Engineer: The target is Ribonuclease P protein component: MSWVKGTSLWIRHGRERQGTVIVVRRKLGNAVNRNRLKRRLRSLCLKNKKDIPKSLVIFCQLTATQTAFSELEQELKALLSKLAL

The starting nanobody is: EVQLVESGGGVVQPGRSLRLSCAASGFTSNFGASHWVRQAPGKGLEWIGNINKGGITGYNPSLKSLVTISRDDSTNTLYLQMNSLRAEDTAIYYCAREEIVEQMYEVEYWGKGTLVTVSS

Analyst: Every structure and binding outcome discussed here is computed, not measured.

Engineer: Numbering sequentially along each chain, what does G58D in the binder's CDR2 do?

Analyst: The predicted effect is strongly negative. The glycine only grazes target E16, and the aspartate design has no reliable pose. Repulsion from E16 is a possible cause, but that is an inference.

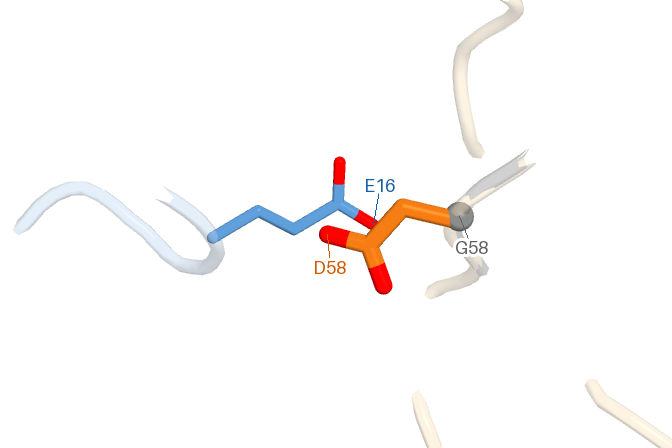
G58D laid onto the earlier design's pose, with the old residue gray, the new one orange and target E16 blue. Here and below, any dashes link polar atoms that lie close in one sampled model; the description keeps to bonds found in a majority of the models.

Engineer: What about G58A instead?

Analyst: It is predicted to be neutral. Alanine rests against target E16 more fully than glycine does, with no evident benefit, so the start remains the incumbent.

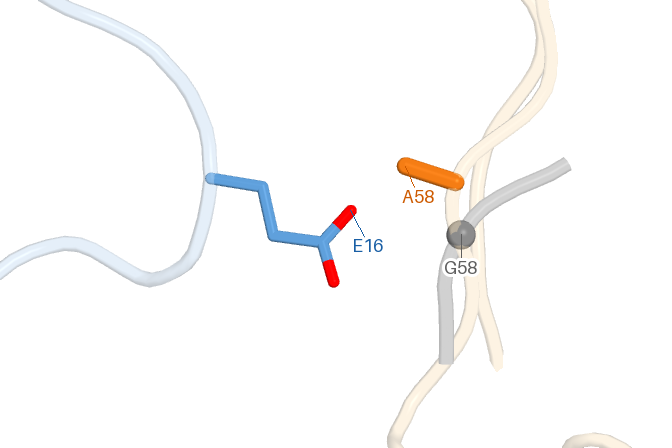
G58A beside target E16.

Engineer: How does Y105S in CDR3 fare?

Analyst: Computed binding goes down sharply. Binder Y105 lies against target R17 and V21, while its backbone hydrogen-bonds to those of target T20 and I22. Serine yields no dependable pose, suggesting that the large ring helps hold this strand pairing in place.

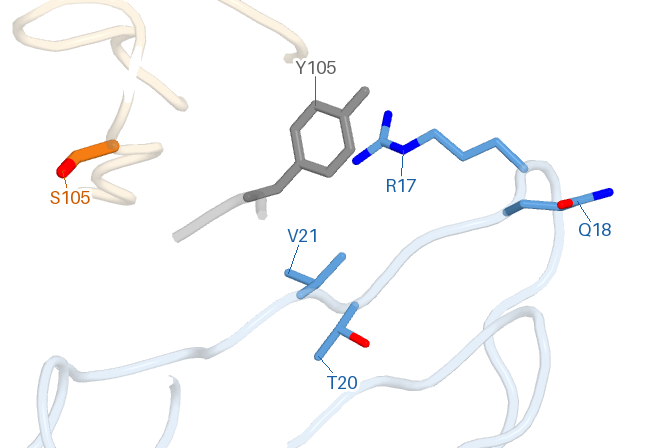
Y105S on the earlier design's pose, with target R17, Q18, T20 and V21.

Engineer: And E102G, also in CDR3?

Analyst: That is predicted to be deleterious. The glutamate touches target R42 and forms a salt bridge with it. Glycine removes that side chain and may loosen the loop, and the design cannot be placed with confidence.

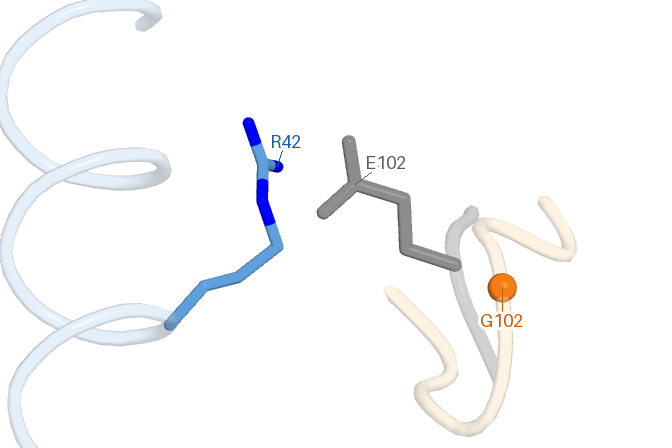
E102G beside target R42.

Engineer: What happens with Y105F?

Analyst: The predicted effect is negative, though milder than with serine. Phenylalanine retains the ring that meets target R17 and V21, yet its pose is uncertain. The hydroxyl seems to matter, although the tyrosine's contacts do not show why.

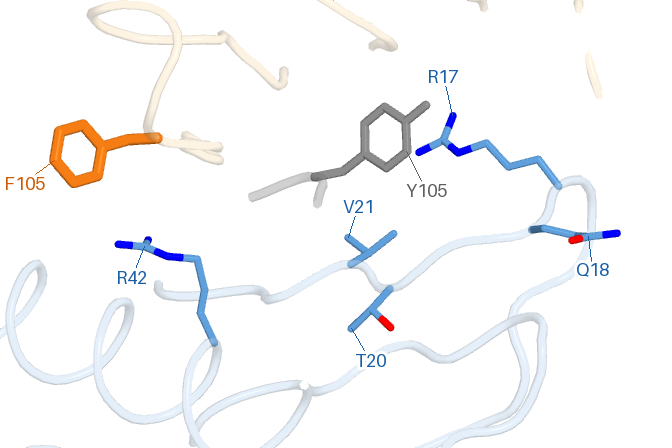
Y105F on the earlier design's pose, with target R17, Q18, T20, V21 and R42.

Engineer: What does V101E do in CDR3?

Analyst: It is predicted to be strongly deleterious. Valine sits against target R42, and glutamate leaves no trustworthy pose. An acid near arginine does not guarantee a salt bridge; this spot may need a compact, nonpolar group.

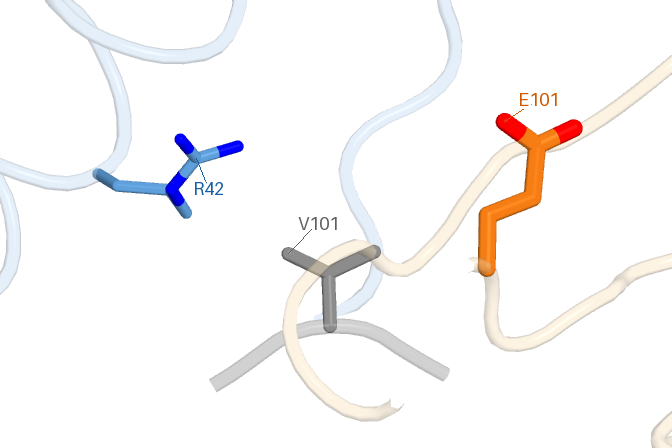
V101E on the earlier design's pose, with target R42.

Engineer: Back at binder position 102, how about E102M?

Analyst: Computed binding goes down, and the pose is unresolved. Methionine is long enough to lie along target R42 but cannot form the salt bridge. Taken with the glycine result, this suggests that the charge is useful in this incumbent.

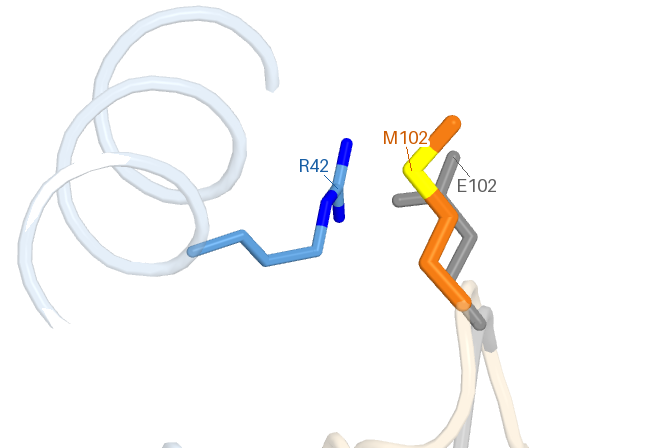
E102M beside target R42.

Engineer: What about E108D, further along CDR3?

Analyst: The predicted effect is strongly positive, and this design becomes the incumbent. Glutamate forms salt bridges with target R34 and K38. Aspartate keeps both, adds one with target R26, and hydrogen-bonds to R26 through its own backbone. The shorter acid probably fits this basic cluster better.

Elsewhere, binder W110 gains a hydrogen bond to the backbone of target V24, and binder L45 and E106 settle against target R25 and R42, respectively. Binder E106 loses its salt bridge to target K38, and binder Y109 loses contact with target R26.

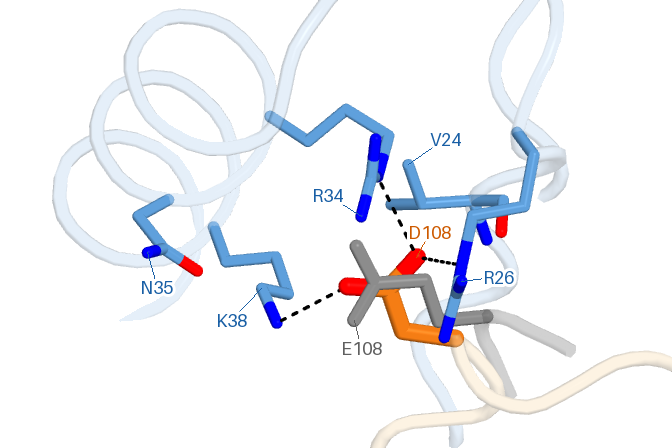
E108D among target V24, R26, R34, N35 and K38.

Engineer: With D108 carried forward, what does E98A in CDR3 do?

Analyst: Computed binding falls steeply. Binder E98 forms a salt bridge with target R17, which alanine cannot supply, and no reliable pose emerges. That charge pair plausibly anchors the base of the loop.

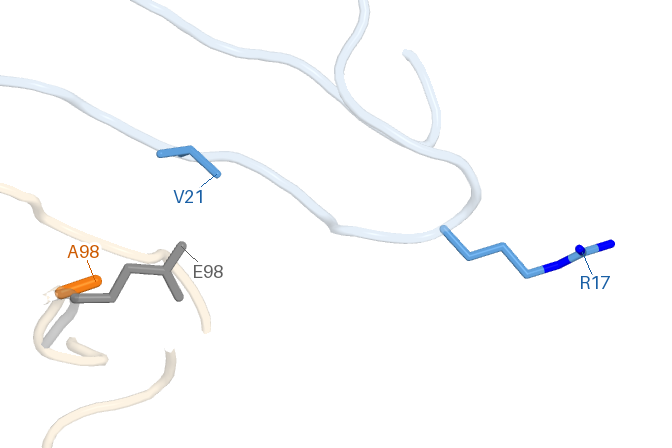
E98A with target R17 and V21.

Engineer: And Y105L?

Analyst: It is predicted to be highly deleterious, with no settled pose. Leucine is hydrophobic but lacks the flat ring that tyrosine presents to target R17 and V21. Since serine and phenylalanine also lose ground, both ring and hydroxyl appear to contribute.

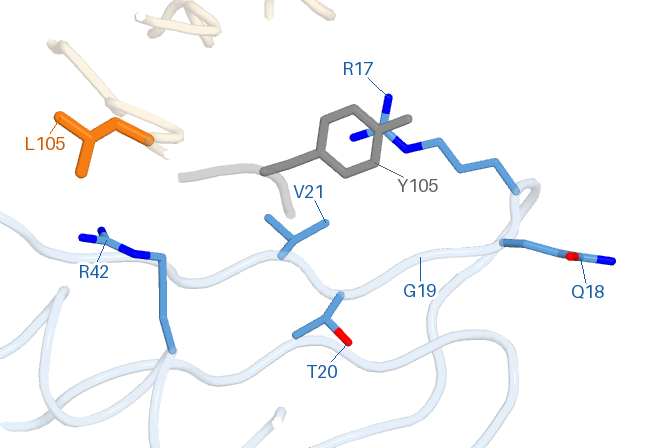
Y105L on the earlier design's pose, with target R17, Q18, G19, T20, V21 and R42.

Engineer: How does M104F in CDR3 compare?

Analyst: Computed binding goes up, making M104F/E108D the incumbent. Methionine contacts R42, C45 and L46 on a target helix; phenylalanine keeps these and reaches target T20 on a strand. A broad, rigid ring may fill the space between them better. Binder E106 regains its salt bridge with target K38, while binder E102 loses its bridge with target R42.

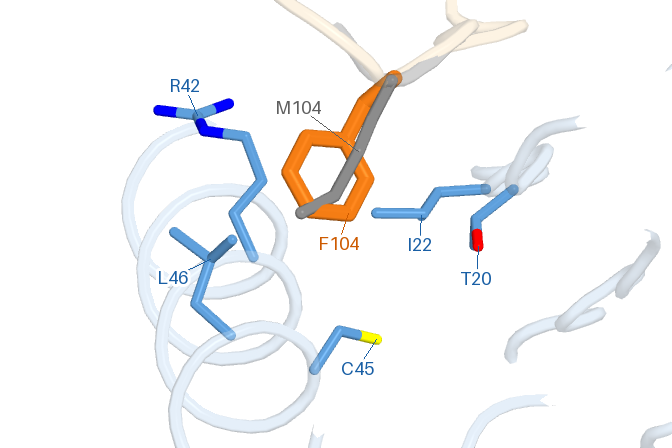
M104F among target T20, I22, R42, C45 and L46.

Engineer: What follows from E106M in the same loop?

Analyst: The predicted effect is negative. Methionine still lies against target K38 and R42 but gives up glutamate's salt bridges to both. Binder D108 also loses its links to target V24 and R26. Binder M106 and F104 now touch target I22, which apparently does not repay the lost charge pairing.

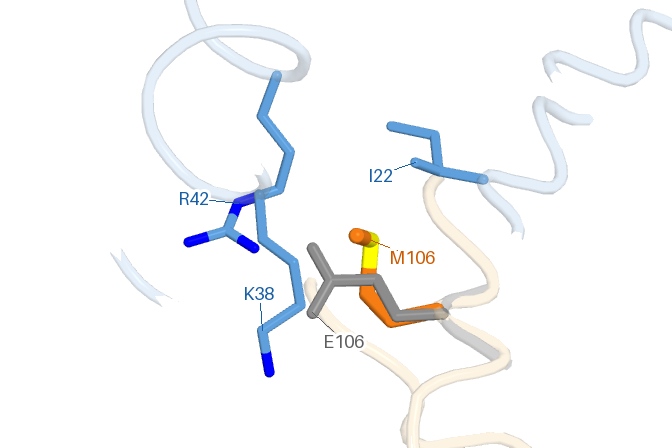
E106M with target I22, K38 and R42.

Engineer: What about F104V?

Analyst: Computed binding drops a long way, and the binder adopts another pose. The ring's contacts with target T20, R42, C45 and L46 disappear, and valine instead makes a backbone-to-backbone hydrogen bond with target R26. It is probably too short for the patch that methionine and phenylalanine reach.

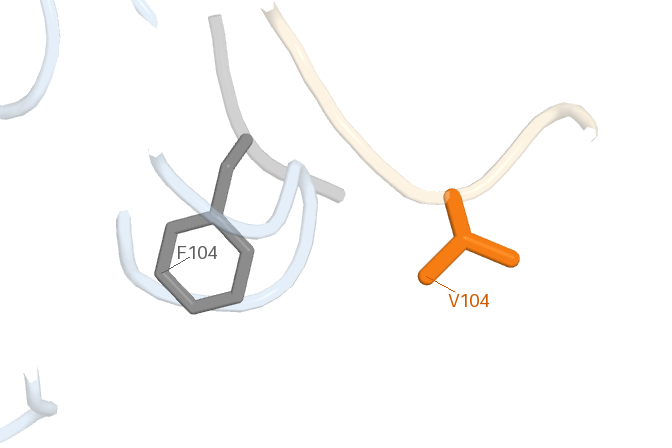
F104V, with the old binder laid onto the new pose.

Engineer: What does G58D do on the present incumbent?

Analyst: Here it is predicted to be beneficial, and it is carried forward. Glycine has no steady target contact in this design, whereas aspartate lies against target R15 and forms a salt bridge with it. The same change is strongly deleterious in the predictions for the start. M104F/E108D may seat the binder so that CDR2 can reach R15, though neither change is isolated as the cause.

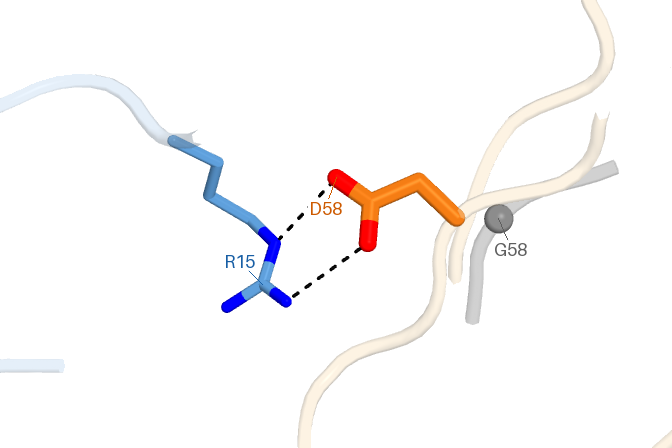
G58D beside target R15.

Engineer: How does D108W fare?

Analyst: The predicted effect is very negative. The salt bridges to target R26, R34 and K38 vanish and the binder shifts position. Tryptophan meets target N35, K38 and R39, with its backbone paired to that of target I22. A bulky neutral ring seems a poor substitute for an acid among these positive charges.

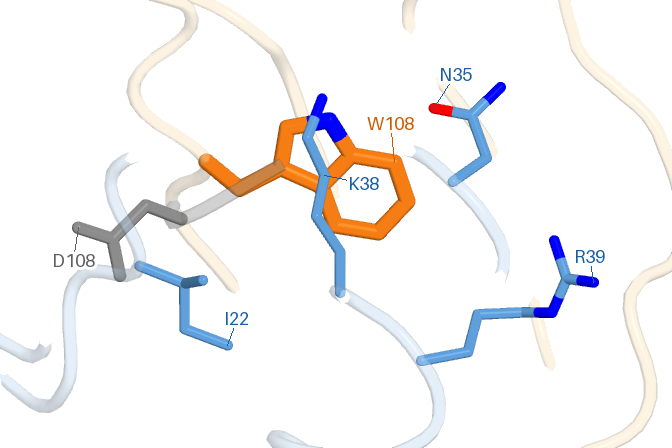
D108W, with the old binder laid onto the new pose and target I22, N35, K38 and R39 drawn.

Engineer: And V107Q in CDR3?

Analyst: It is predicted to be severely deleterious. Glutamine keeps valine's backbone hydrogen bonds to target I22 and V24 and its contact with target V23, so the local contacts do not explain the drop. Nearby, binder D108 loses its salt bridge to target R26, and binder W110 its hydrogen bond to target V24. Valine's branched shape favors strands and may keep those neighbors aligned.

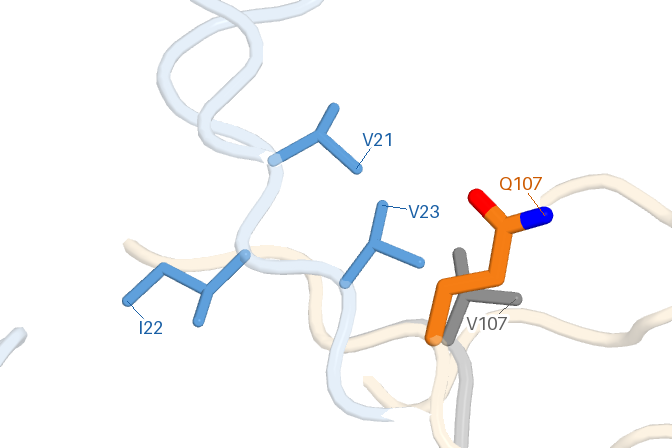
V107Q with target V21, I22 and V23.

Engineer: Which design comes out best overall?

Analyst: G58D/M104F/E108D, with far better computed binding than the start and a confidently predicted interface. Its sequence is: EVQLVESGGGVVQPGRSLRLSCAASGFTSNFGASHWVRQAPGKGLEWIGNINKGGITDYNPSLKSLVTISRDDSTNTLYLQMNSLRAEDTAIYYCAREEIVEQFYEVDYWGKGTLVTVSS

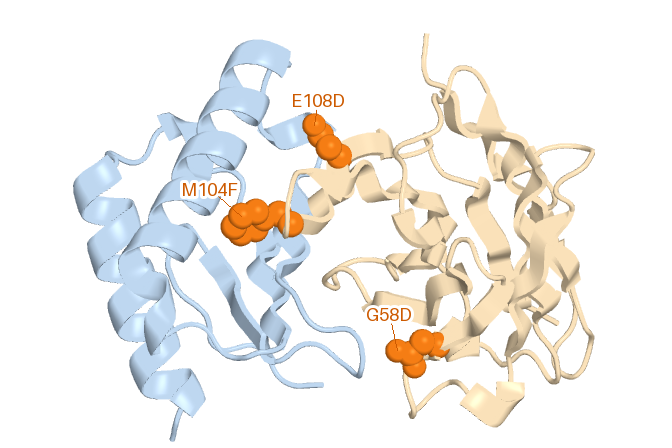
The whole final complex, with the target pale blue, the binder pale orange and the side chains of G58D/M104F/E108D as orange spheres.

Engineer: What does this target want from a binder?

Analyst: The predictions favor a CDR3 that pairs backbone to backbone with the target strand from T20 to V24, using tyrosine at binder position 105 and valine at 107. Against the target helix around R42, they favor phenylalanine at binder 104 and valine at 101. Binder framework residues L45, W47 and W110 add contacts, though no change tests them.

Around that core, they favor well-placed acids on the binder: E98 for target R17, E106 for target K38 and R42, and the short D108 for target R26, R34 and K38. Two binder positions depend on context. D58 pairs with target R15 once M104F/E108D is present, while E102 matters in the start but later loses its salt bridge.

The predictions argue against removing those acids, replacing binder Y105, shrinking position 104 to valine, or putting glutamate at 101, glutamine at 107 or tryptophan at 108.